# Replacements in a nanobody designed against a Dabb family protein

The target was a Dabb family protein from Cytophagales, possibly a single domain of it. The site was a largely helical surface near its C-terminus. All structures and binding outcomes described here were computed, and none came from an assay.

Target sequence: MKSRRKFLNRLILALPLSYLPFVGTAQLKAKSRMIHQVFFWLNDDTSFEEFKAATKKLGSIGSVKEFKMGTPAPTEARDVVDSSYDLALNMVFDSLEDQNAYQVDPIHLKFIEQHADKWKEVKVYDFVLE

Starting nanobody (VHH) sequence: EVQLVESGGGLVQTGGSLRLSCTASGSISDASYMGWYRQVPGTQYELVAGIISEDTILYEDSVKGRFTISRDNAKNTLYLQMNSLKPEDTGMYYCAGIINSGNRASWGQGTQVTVSS

Co-folded model of the target and the binder:
């Protein structure tokens, strides 16, 4: 993805950071490896295997460093464990720039166009690695 | 459901200019993303330029400094000004966006750009 670094730098520089304590600027300068986790709840009439196969293609997007798919693990039921989703994705990006490049990648937009009506709920958790 | 219609393509000589327009059938003011993509038949789609937010614009490296993306929310229109065109810019140009709070992607039908040497 040829424009990733410029995108991130423009975004960071556009924030009004001059009003923040100095400690905050360290988080805006460094590339931070991040995890993009996605959890799908599919419609009852969606073929799980077809949806899984279509979703797997997202892993071919060049800015995705690692791509894993999974289903709820058969661990003991506990109140803090949400096992109600159908399919989970775990994607690793080397930077916020690479995540933004993923978001605008034509493979990703085609996936949304073709498949967004197949889930009843989706949740996304984006977090930086410490 | 928002429909996107591209216009402004055509045949132009190397070094020439074109301005593409993408008119939406509804409001684009709450779009989380809009952009231009191109494809030569039989190849993968390539991002040309995108607006993720009013402050965040991406350009593919080969068009940087030559192409300018812009958006007019009052006219529900996305533009691509293409200057200093080269034969390798030839392709079908598509407008696309994630307009409905991230849950729907819309693609136009495309407009042909052909740059002759």
């Amino acid at each position: 993805m040829k424009s990733r670094r410029k995108f991130l730098n423009r975004l960071i520089l556009a924030l009004p950071l001059s009003y923040l304590p100095f400690v905050g600027t360290a988080q805006l300068k460094a590339k931070s490896r991040m995890i993009h986790q996605v959890f799908f709840w599919l419609n009852d009439d969606t073929s799980f295997e077809e949806f899984k196969a279509a979703t797997k293609k997202l892993g071919s997007i060049g800015s995705v460093k690692e791509f894993k798919m999974g289903t709820p693990a058969p661990t003991e039921a506990r109140d803090v464990v949400d096992s109600s989703y159908d399919l989970a994705l775990n994607m690793v990006f080397d930077s916020l720039e690479d995540q933004n490049a993923y978001q605008v990648d034509p493979i990703h937009l085609k996936f949304i166009e073709q498949h967004a009506d197949k889930w009843k709920e989706v949740k996304v958790y984006d977090f930086v690695l410490e | 459901e928002v429909q996107l219609v591209e216009s402004g393509g055509g045949l132009v000589q190397t070094g020439g200019s074109l301005r593409l327009s993408c008119t939406a059938s509804g409001s684009i003011s709450d779009a989380s993303y809009m952009g231009w993509y191109r494809q030569v038949p039989g190849t993968q789609y390539e991002l040309v330029a995108g607006i993720i937010s009013e402050d965040t614009i991406l350009y593919e490296d080969s068009v940087k400094g030559r192409f300018t993306i812009s958006r007019d929310n009052a006219k529900n229109t996305l533009y691509l000004q293409m200057n200093s065109l080269k034969p390798e810019d030839t392709g079908m140009y598509y407008c696309a966006g994630i307009i409905n709070s991230g849950n729907r992607a819309s693609w136009g039908q495309g407009t042909q750009v052909t740059v002759s040497s």

Numbering runs sequentially along each chain, without an antibody scheme. The site centered on target Val104, Pro106, Leu109 and Ile112, with polar residues such as Asn100, Lys110 and Glu113 alongside. Each variant was made from, and compared with, the best design at that point, termed the parent sequence.

## Phenylalanine in place of Tyr33

Phenylalanine in place of Tyr33, in CDR1, had a favorable predicted effect on binding. The tyrosine had rested against target Val104 and Leu109, and the phenylalanine kept both while also reaching Gln103. Losing the hydroxyl may have suited these nonpolar neighbors. The replacement was carried forward.

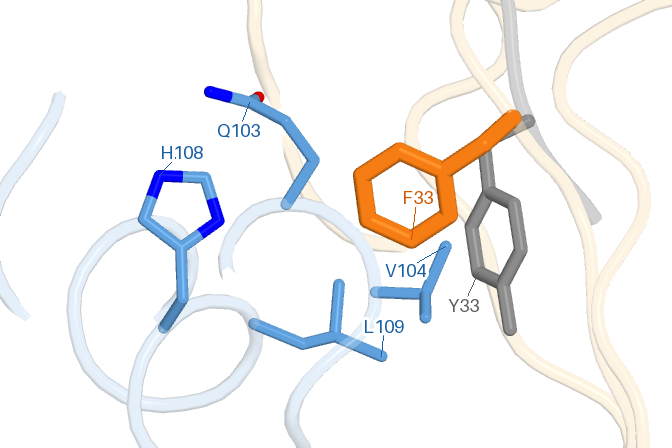
Phenylalanine (orange) in place of binder Tyr33 (gray), with target Gln103, Val104, His108 and Leu109 (blue). Dashes in these pictures mark polar contacts in a single prediction; the text goes by what most predictions agree on, which may be fewer bonds.

## Glycine in place of Asp55 and tyrosine in place of Asn103

Glycine in place of Asp55 (CDR2), with tyrosine in place of Asn103 (CDR3), seemed to hurt modelled binding. Position 55 made no lasting contact in either form. The asparagine had grazed target Ile112 and Ala116, and the larger tyrosine also brushed Leu8, Trp119 and Val122 without settling against them. Binder Leu58 lost target Ala101. The parent sequence was retained.

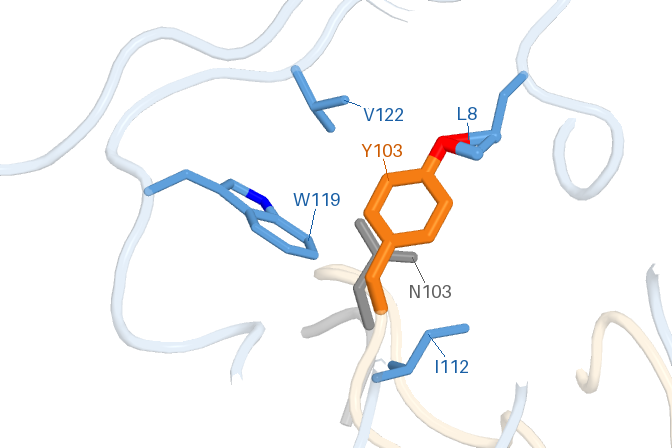
Tyrosine in place of binder Asn103, with target Leu8, Ile112, Trp119 and Val122.

## Phenylalanine in place of Ala31 and asparagine in place of Glu54

Phenylalanine in place of Ala31 (CDR1), with asparagine in place of Glu54 (CDR2), improved predicted affinity. Neither position engaged the target consistently before or after, so the contacts did not explain the gain, and neither replacement could be credited alone. Both entered the parent sequence.

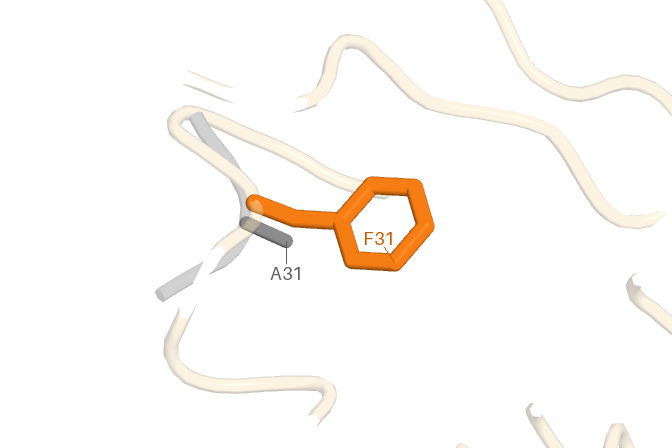
Phenylalanine in place of binder Ala31, with no target residue near enough to be drawn.

## Proline in place of Phe33

The variant with proline in place of Phe33 was predicted to bind more tightly than the parent sequence. Proline kept the contacts with target Gln103 and Val104 but gave up Leu109. An aromatic ring was apparently dispensable, and a compact nonpolar residue that restrains the backbone may have fitted better. Proline was carried forward.

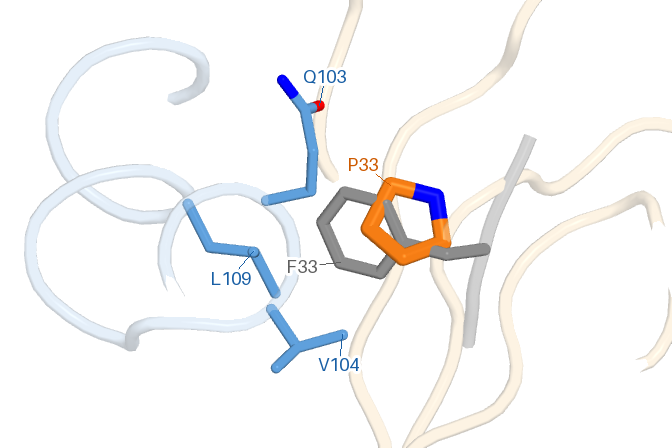
Proline in place of binder Phe33, with the old binder laid onto the new pose, beside target Gln103, Val104 and Leu109.

## Methionine in place of Gly97

The computed effect of methionine in place of Gly97, in CDR3, was unfavorable. Both residues only grazed target Leu109, so the added bulk brought no new packing, though the contacts left the loss unexplained. Glycine was kept.

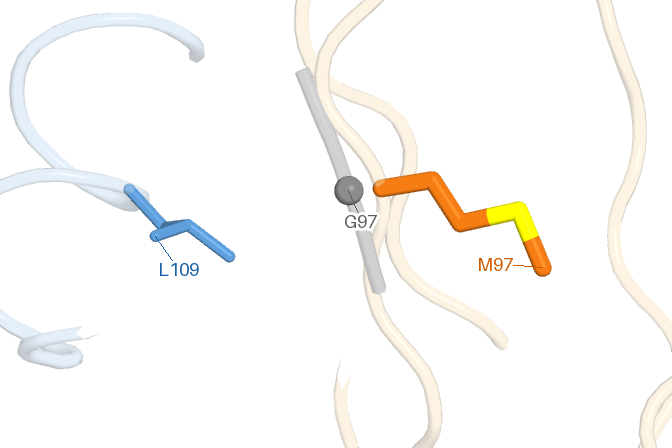
Methionine in place of binder Gly97, with target Leu109.

## Leucine in place of Ala96

Leucine in place of Ala96, at the base of CDR3, appeared to hurt predicted binding severely. It pressed against target Leu109, which alanine had only skimmed. However, binder Trp107 lost Leu109, although it gained a hydrogen bond to target Glu113, and binder Tyr45 lost target Pro106. The larger side chain probably crowded these framework aromatics. Alanine was kept.

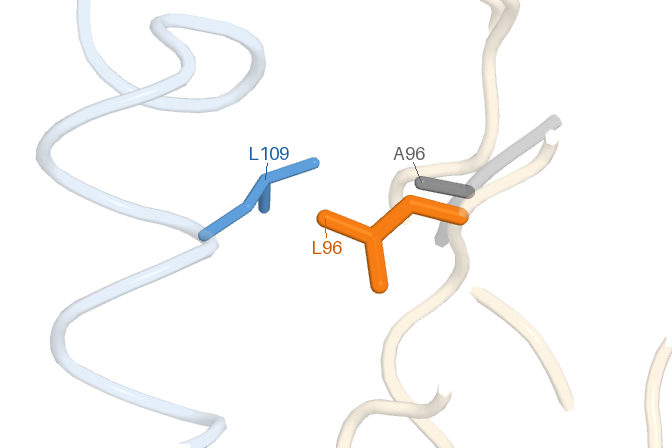
Leucine in place of binder Ala96, with target Leu109.

## Phenylalanine in place of Asp55 and methionine in place of Ala105

Phenylalanine in place of Asp55, with methionine in place of Ala105 (CDR3), greatly weakened predicted affinity. Position 55 still had no stable contact. The alanine had fitted against target Ile112 and Glu113, whereas methionine traded Ile112 for Leu109. Binder Tyr45 and Trp107 both lost target Lys110, and Trp107 also lost Leu109. Crowding was plausible, but the replacements were not separated. Neither was retained.

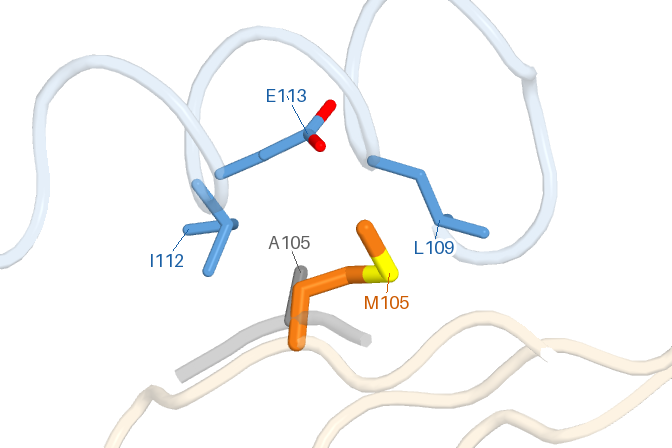
Methionine in place of binder Ala105, with target Leu109, Ile112 and Glu113.

## Phenylalanine in place of Ile57

The variant with phenylalanine in place of Ile57, in CDR2, was predicted to bind about as well as the parent sequence. Neither side chain made lasting contact with the target, so the ring apparently added nothing. Isoleucine was kept.

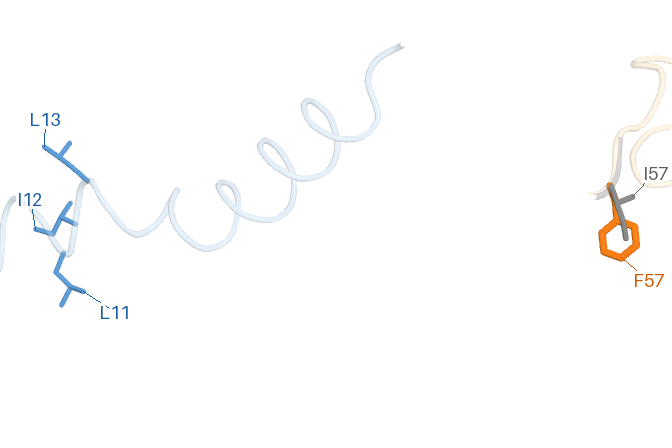
Phenylalanine in place of binder Ile57, with target Leu11, Ile12 and Leu13.

## Leucine in place of Ile51 and glutamate in place of Asp55

Leucine in place of Ile51, with glutamate in place of Asp55, had essentially no predicted effect on binding. Both CDR2 replacements preserved side-chain chemistry, and neither position engaged the target steadily before or after. The parent sequence stood.

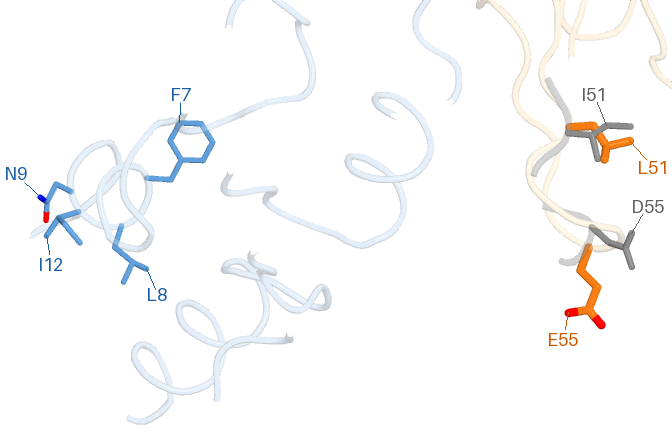
Leucine and glutamate in place of binder Ile51 and Asp55, with target Phe7, Leu8, Asn9 and Ile12.

## Proline in place of Ile51 and threonine in place of Asp55

Proline in place of Ile51, with threonine in place of Asp55, seemed to impair modelled binding. Where neither original residue had held a contact, proline met target Val104 and threonine grazed Asn100. Binder Ile52, however, lost both target residues, and binder Leu58 lost Asn100. The pair may have distorted CDR2 and was not retained.

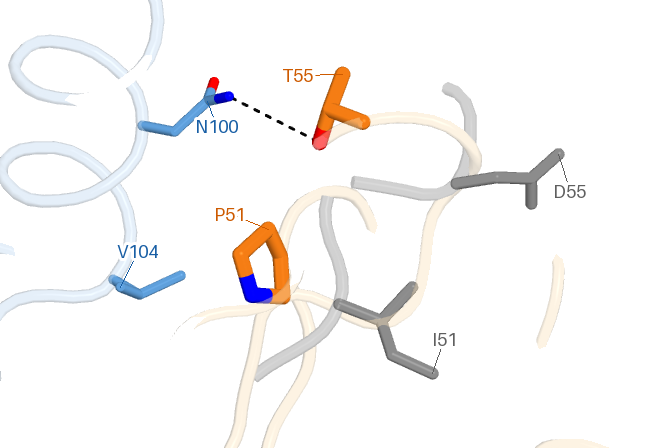
Proline and threonine in place of binder Ile51 and Asp55, with the old binder laid onto the new pose, beside target Asn100 and Val104.

## Proline in place of Ile98

Proline in place of Ile98, in CDR3, sharply lowered predicted affinity. The isoleucine had lain against target Leu109 and Ile112, while proline held neither, and the pose shifted. Binder Tyr45 lost target Lys110, and binder Ile52 lost target Val104. Binder Arg104 gained a salt bridge to target Asp117 and a hydrogen bond to the Glu113 backbone, and binder Trp107 reached target Pro106. These gains apparently could not offset the lost packing. Isoleucine was kept.

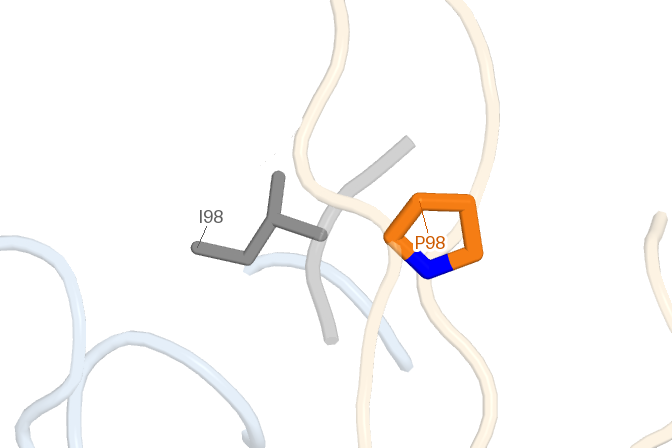
Proline in place of binder Ile98, with the old binder laid onto the new pose and no target residue near enough to be drawn.

## Valine in place of Ile57

The variant with valine in place of Ile57 roughly matched the parent sequence in predicted binding. Neither residue had a persistent target contact, and binder Ile52 lost target Val104 without evident cost. The replacement was not adopted.

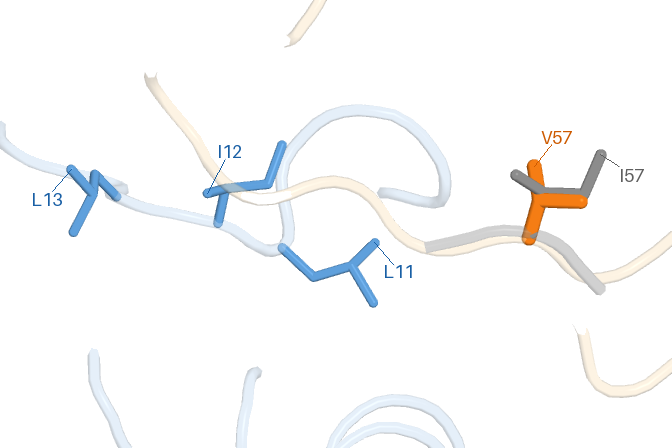
Valine in place of binder Ile57, with target Leu11, Ile12 and Leu13.

## Methionine in place of Ile51

The computed effect of methionine in place of Ile51 on binding was negligible. Like isoleucine and leucine, this nonpolar residue formed no lasting target contact. The parent sequence was unchanged.

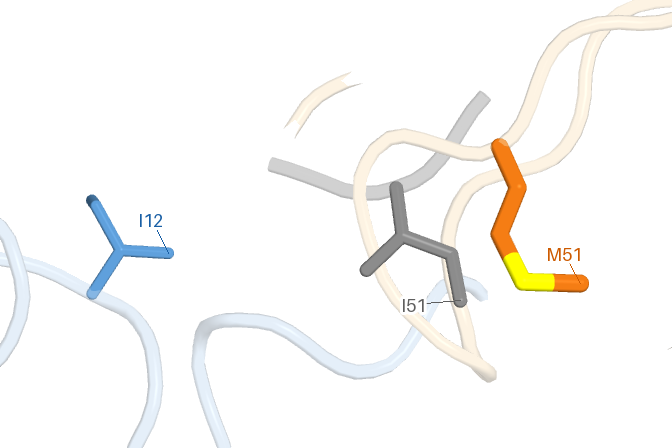
Methionine in place of binder Ile51, with target Ile12.

## Glycine in place of Asp55

Glycine in place of Asp55, on its own, appeared neutral for predicted binding and was not adopted. Neither residue engaged the target steadily, although binder Leu58 gained target Val104. This suggested that Tyr103 had caused the earlier paired loss, though the parent sequence had since changed.

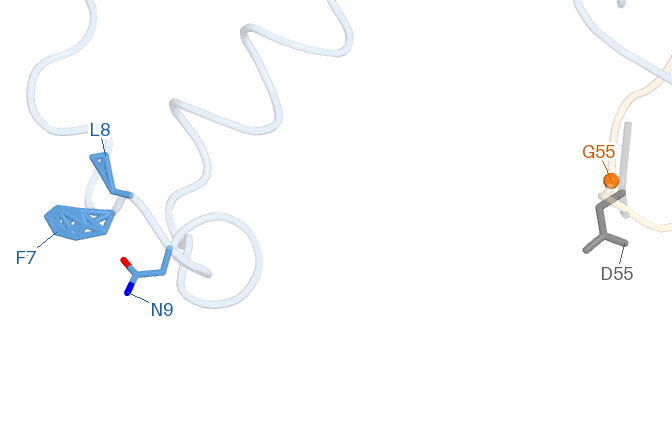
Glycine in place of binder Asp55, with target Phe7, Leu8 and Asn9.

## Arginine in place of Ala105

Arginine in place of Ala105 greatly reduced predicted affinity. It still met target Glu113, but formed no salt bridge and lost Ile112. Binder Trp107 gained a hydrogen bond to Glu113 but lost target Leu109, and binder Tyr45 lost target Pro106 and Lys110. As with methionine, a long side chain seemed to displace the framework aromatics. Alanine was kept.

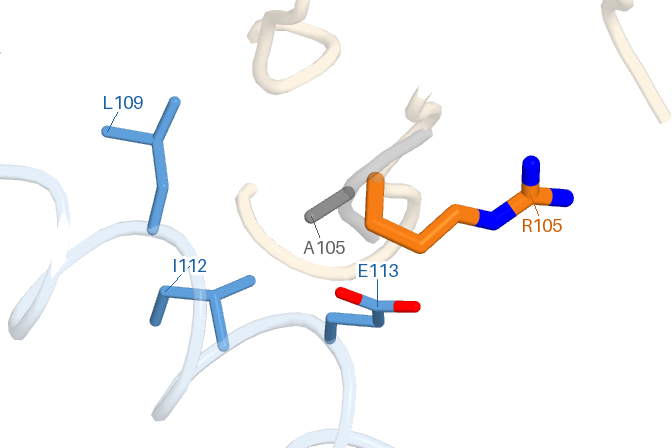
Arginine in place of binder Ala105, with target Leu109, Ile112 and Glu113.

## The resulting design and the target's preferences

The best design carried Phe31, Pro33 and Asn54. It was predicted to bind far better than the starting nanobody, with a confidently modelled interface.

Final sequence: EVQLVESGGGLVQTGGSLRLSCTASGSISDFSPMGWYRQVPGTQYELVAGIISNDTILYEDSVKGRFTISRDNAKNTLYLQMNSLKPEDTGMYYCAGIINSGNRASWGQGTQVTVSS

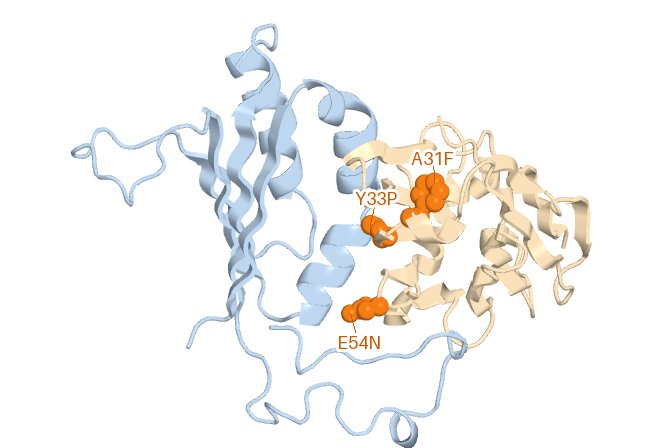
The final complex, with the target in pale blue, the binder in pale orange and side chains differing from the start as orange spheres.

The predictions favored a close, mostly nonpolar fit. The binder's framework, never varied, supplied much of it: Tyr37 hydrogen-bonded to the target Val104 backbone and contacted Val104, Pro106 and Leu109, while Leu47 also met Val104. Binder Tyr45 covered target Pro106 and Lys110, and binder Trp107 covered Leu109, Lys110 and Glu113. In CDR2, aliphatic Ile52 and Leu58 flanked target Asn100.

Among the binder positions varied, the predictions favored proline at 33 against target Gln103 and Val104, branched nonpolar isoleucine at 98 against Leu109 and Ile112, and small residues at 96, 97 and 105. Positions 51, 55 and 57 tolerated several replacements without gain. They disfavored bulk at 96, 97 or 105, proline at 98 and, less certainly, tyrosine at 103 or proline at 51, and they did not reward new polar bonds gained at the expense of existing packing.